# A two-helix minibinder against a DUF4890 protein

The starting design is a 65-residue minibinder whose two helices lie against a DUF4890 domain-containing protein from Bacteroidota.

Target sequence: MKKLLLVLAMTFMTGLVFSQKSPGKLTPMSGITLTKDQRAKINEVNKNVVKQIEAIKADSNLSKREKFEKTREVREGQEESIKKLLTPEQYAKRQENIEKIKTQKEN

Starting binder: DSHSESEEELDEIFDAILKALDILIKIAKNSKNDDDFMNIIDYILLLIFEAAEKALAKLKKKKKQ

In silico complex, binder last:
């Protein structure tokens, strides 16, 4: 029971610490220069993501599976919104960064 | 009782994901600027769902074998 939670939390916290303390660290937005307008709009998207996840977590009518599935939908909506806000070249770079992060983590 | 092992393991995975999302929310709310906020949301959500999909895939593979 708690074993999976501990493993996930340790991986999560380790990634957070390295991300904040290693300025060259690869993130999805690495190497992408955003305009002031793009930055503001992406931050608004992300604020709504946090609001939606908080609402899902607080909904006592949802099972854990339903909460996960709804949160997955929120993540997919976030990605779609970001895609619309970036130029095709910026979005291609984002996707390249994401793929590199996935392959660097090795399962 | 007759509870399936795989059903209980799924519940544990979903619980871990939801708890990781709680931690994400707390960290995001303490962010100091917009760039920090953006990177936290993008990077940590990517990691959470990557770990979740791997755990679900392992469980599905275990049942198949």
């Amino acid at each position: 029971m708690k074993k999976l939670l501990l493993v996930l939390a340790m991986t999560f916290m380790t990634g957070l610490v390295f991300s904040q303390k290693s300025p060259g660290k690869l993130t999805p937005m690495s190497g992408i220069t955003l305009t002031k307008d793009q930055r503001a709009k992406i931050n608004e998207v992300n604020k709504n993501v946090v609001k939606q996840i908080e609402a899902i977590k607080a909904d006592s009518n949802l099972s854990k599976r339903e909460k996960f599935e709804k949160t997955r939908e929120v993540r997919e909506g976030q990605e779609e919104s970001i895609k619309k806000l970036l130029t095709p070249e910026q979005y291609a770079k984002r996707q390249e960064n994401i793929e590199k992060i996935k392959t660097q983590k090795e399962n | 009782d007759s509870h399936s092992e795989s059903e209980e393991e799924l519940d544990e995975i979903f619980d871990a994901i939801l708890k990781a999302l709680d931690i994400l929310i707390k960290i995001a709310k303490n962010s100091k600027n917009d760039d920090d906020f953006m990177n936290i949301i993008d990077y940590i959500l990517l990691l959470i769902f990557e770990a979740a999909e791997k755990a679900l895939a392992k469980l599905k593979k275990k049942k198949k074998q």

The binder's first helix runs along the target from K64 to V50, while its second reaches from target R39 to F68 and R72. Both combine nonpolar packing with salt bridges. Every structure and outcome here is a computed prediction, not a laboratory finding. Each candidate is made from, and compared with, the best design so far, called the template.

## E50W/A52M/K54D

In the binder's second helix, E50 rests on target K102, A52 meets target F68, and K54 grazes target K105 and E106. The variant is predicted to bind about as strongly as the template, which is retained. W50 spreads over target I98, I101, K102 and K105, M52 adds target T71 and R72, and D54 makes no lasting contact. The binder shifts and loses first-helix contacts, perhaps cancelling these gains.

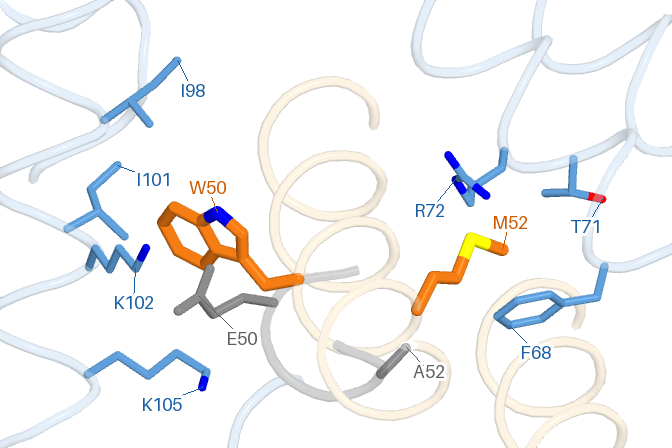
E50W and A52M near target F68, R72, I98 and K102, with old side chains gray, new ones orange and target residues blue. Here and below, any dashes link polar atoms that lie close in one sampled model; the text follows the consensus of the predictions, so the two can differ.

## L18E

L18, in the first helix, lies against target K64 and K67. The modelled interface is likely equal to the template's, so leucine stays. Glutamate forms a salt bridge with target K67, apparently a fair exchange for the packing.

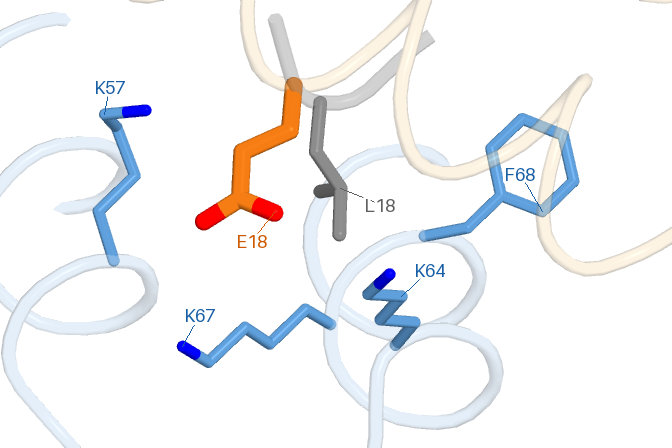
L18E with target K57, K64, K67 and F68.

## K58E

K58, late in the second helix, has no persistent target contact. The K58E form is expected to grip about as tightly and is not adopted. Glutamate also finds no partner, which probably makes the charge reversal harmless.

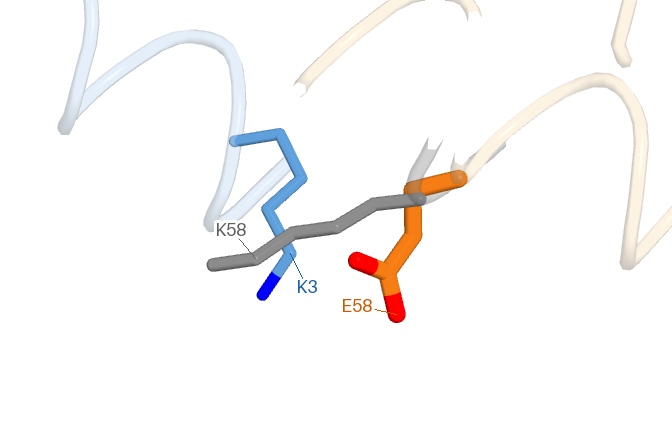
K58E with target K3.

## K19D

K19 in the first helix touches target L5. Predicted affinity shows no real departure from the template, which stands. Aspartate only brushes target K57, suggesting that the L5 contact contributes little.

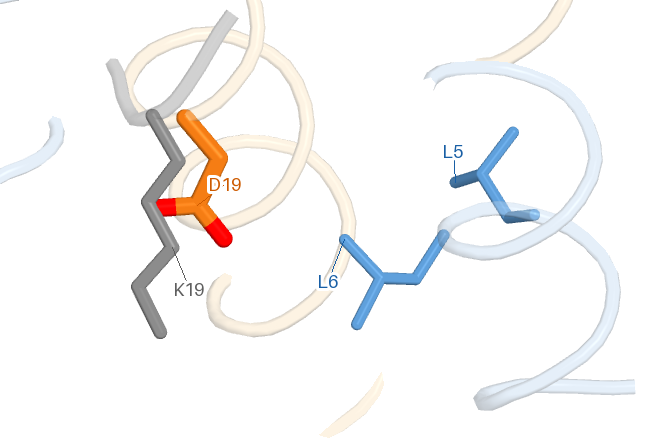
K19D with target L5 and L6.

## N39Q

N39 in the second helix just reaches target T27. Computed binding is about as strong as before, and the template is kept. The longer glutamine meets target F18, without evident benefit.

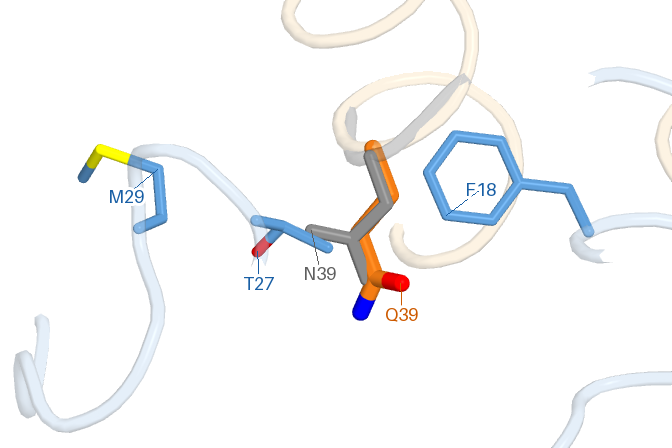
N39Q with target F18, T27 and M29.

## E12L/I17M/D22W

Along the first helix, E12 hydrogen-bonds to the backbone of target M1, I17 touches target F68, and D22 pairs with target K57. The predicted interface roughly matches the template's, and the mutations are set aside. L12 meets target K2, M17 loses contact, and W22 covers target I53 and K57. New packing may offset the lost polar bonds.

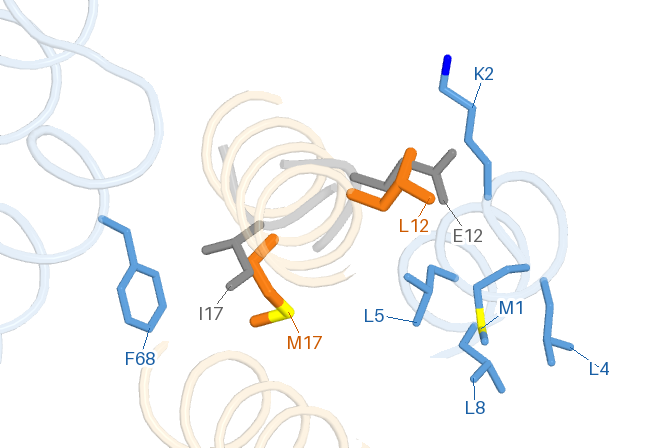
E12L and I17M with target M1, K2, L4 and F68.

## F37T/Y43R/I44N

In the second helix, F37 lies on target N46, K47 and V50, Y43 on target G15 and I101, and I44 on target F12 and L16. This form is predicted to grip more tightly and becomes the template.

T37 leaves the interface, and N44 keeps only target L16. R43 hydrogen-bonds to target S19 and the L26 backbone, despite the like charge of nearby target K25. The binder resettles, bringing its A28 onto target V50. The new bonds or the new seating may help, but no single mutation can be credited.

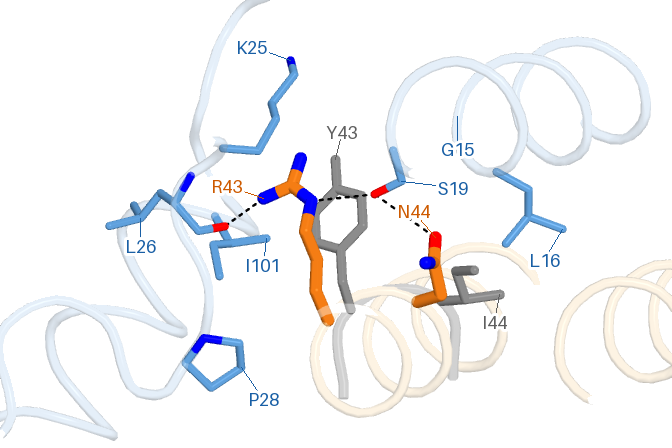
Y43R and I44N with target L16, S19, K25 and L26.

## D42E/R43A/L46V

Beside R43 and its hydrogen bonds, second-helix D42 touches target P28, hydrogen-bonds to target Q78 and pairs with target R94. L46 rests on target I98 and I101. Modelled affinity is essentially unchanged, as is the template. E42 keeps the R94 salt bridge and bonds to target N46, A43 touches target T27, and V46 holds both isoleucines. The arginine's bonds thus seem dispensable in this combination.

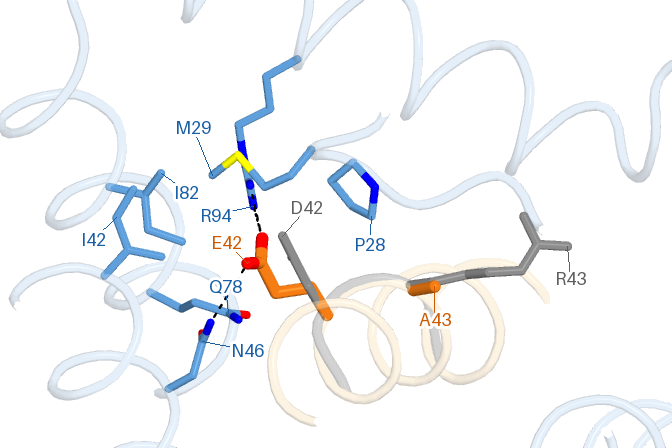
D42E and R43A with target P28, N46, Q78 and R94.

## R43D

Here only R43 changes, the partner of target S19, K25 and L26. The variant is predicted to bind less strongly, so arginine remains. Aspartate touches only target T27, and binder A28 leaves target V50. Alanine gave up the same hydrogen bonds without a net cost, albeit alongside other mutations, so an acid may itself be unwelcome here. The contacts do not show why.

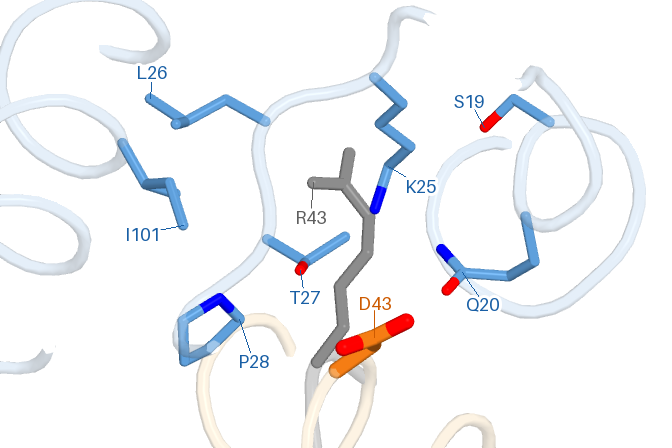
R43D with target S19, K25, L26 and T27.

## D11E/I13L/D35W

In the first helix, D11 pairs with target K64 and I13 skims target L5. D35, early in the second, bonds to target R39 and N43. The computed interface is about equal to the template's and does not displace it. E11 loses the salt bridge, L13 meets target M10, and W35 lies across target M29, L34, R39, I42 and N43. Broad packing plausibly compensates for the charge pairs.

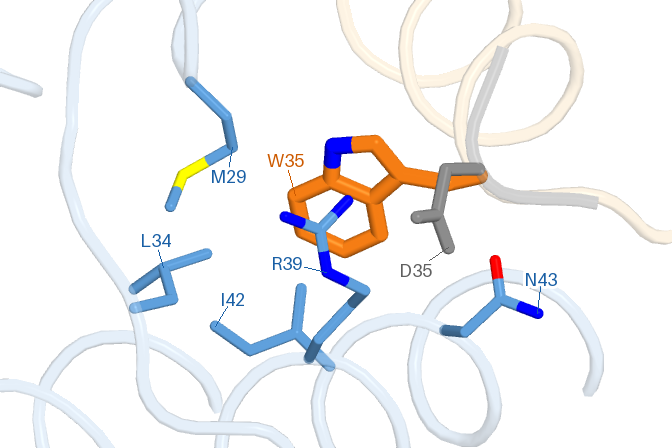
D35W with target M29, L34, R39, I42 and N43.

## D42R

Binder D42 sits against target P28, bonded to target Q78 and R94. The D42R form is expected to grip far less tightly and is discarded. Arginine only grazes target M29, I42 and N46, and the binder shifts, pulling its L21 off target I53. Since glutamate was tolerated in combination, the likely cause is replacing the acidic partner of target R94 with a bulky positive group.

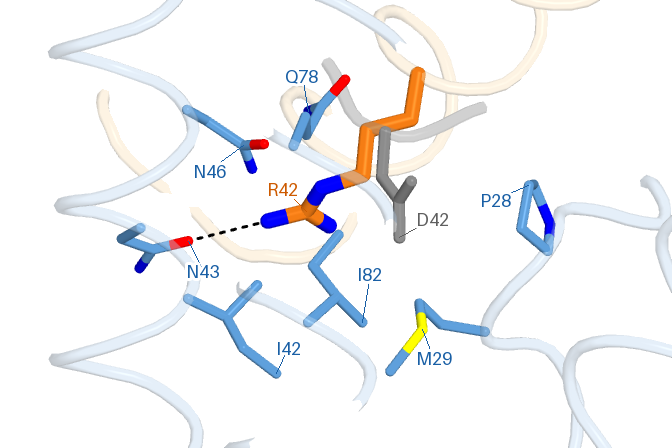
D42R with target P28, M29, N46 and Q78.

## I48F

I48 in the second helix contacts target L16. Predicted affinity declines, and isoleucine is kept. Phenylalanine finds no stable contact, perhaps because its rigid ring cannot fit where the branched chain does.

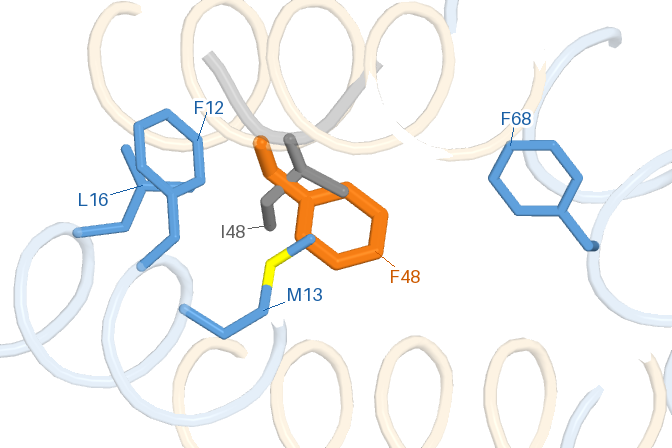
I48F with target F12, M13, L16 and F68.

## L56M

L56, late in the second helix, leans on target F68. Modelled binding is about as strong, leaving the template in place. Methionine preserves the contact, so either nonpolar chain appears adequate.

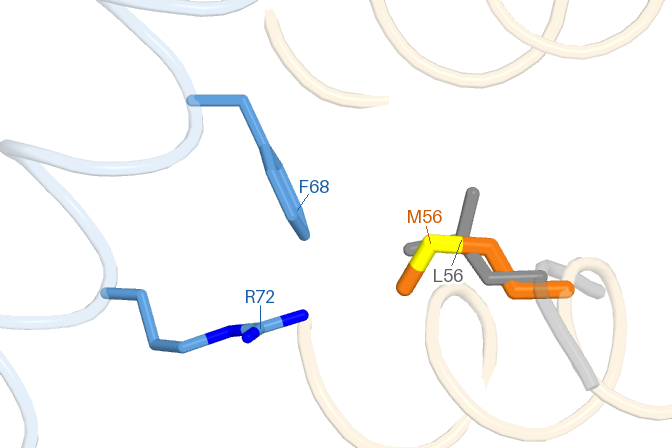
L56M with target F68 and R72.

## I40A

I40 in the second helix has no regular contact with the target. The predicted interface is better than the template's, and I40A is carried forward. Alanine meets target F18, as binder I27 now does, while binder L45 gains target V49. Removing bulk probably makes room for the F18 ring to settle between the helices.

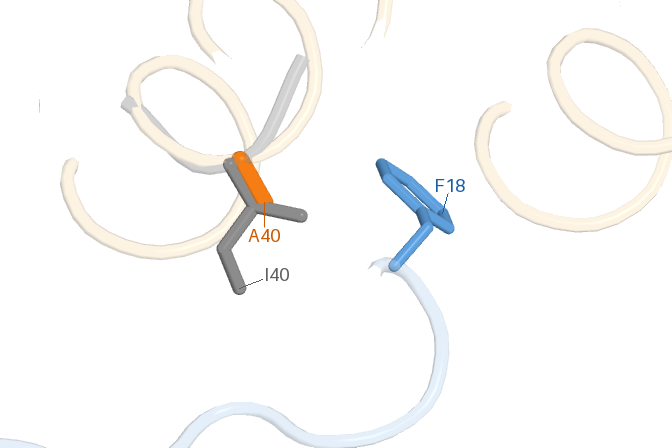
I40A with target F18.

## A51I

A51 in the second helix lies at the edge of target K105. The A51I form is computed to grip less tightly and is dropped. Isoleucine gains a contact with target T11, which does not explain the decline. Crowding is one possibility.

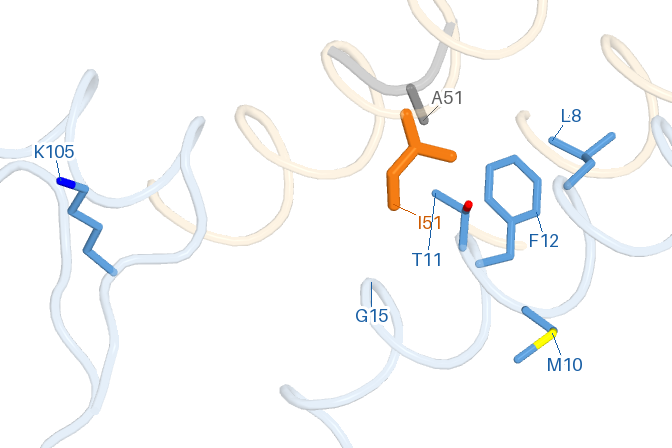
A51I with target M10, T11, F12 and K105.

## L18E/I27S/E50H

In the first helix, L18 touches target K57, K64 and K67, and I27 meets target F18. Second-helix E50 now pairs with target K102. Predicted affinity falls, and the template stays. E18 bridges to target K67, S27 loses F18, and H50 touches K102 without a salt bridge. L18E alone was neutral on an earlier template, so suspicion falls on the other two mutations, though neither is isolated.

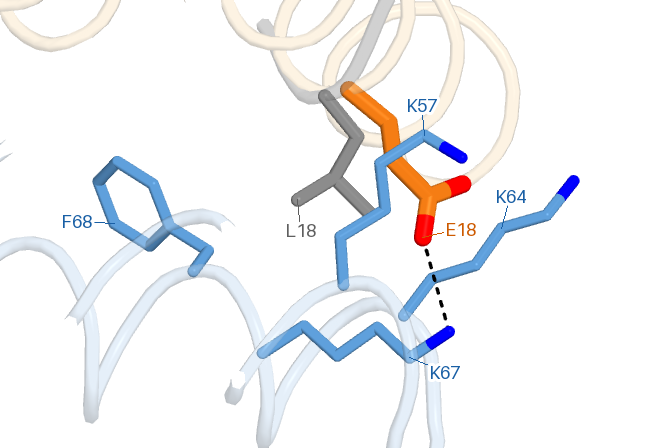
L18E with target K57, K64, K67 and F68.

## The resulting design

The best design carries F37T/I40A/Y43R/I44N. It is predicted to bind far better than the start, with a confidently modelled interface.

Final binder: DSHSESEEELDEIFDAILKALDILIKIAKNSKNDDDTMNAIDRNLLLIFEAAEKALAKLKKKKKQ

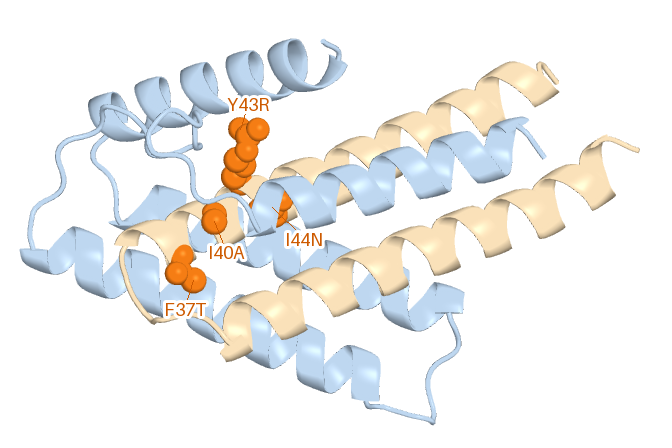
The final complex, with the target pale blue, the binder pale orange and side chains changed from the start as orange spheres.

## What the target asks of a binder

The predictions favor an acid at binder position 42, facing target Q78 and R94. They also favor a small residue at 40, where A40 joins L24 and I27 around target F18. Threonine, arginine and asparagine at 37, 43 and 44 are favored as a set.

Nonpolar binder residues carry much of the remaining interface: F14, I17, F49, A52 and L56 on target F68, L21 and I25 on target I53, and L46 on target I98 and I101. Binder acids at 11, 15, 22, 35 and 50 meet the target's lysines and arginines, although several can be exchanged in combination without predicted loss.

The predictions argue most strongly against arginine at binder position 42. They also disfavor aspartate at 43, phenylalanine at 48, isoleucine at 51 and the combination L18E/I27S/E50H. Added bulk and extra contacts do not by themselves improve modelled binding.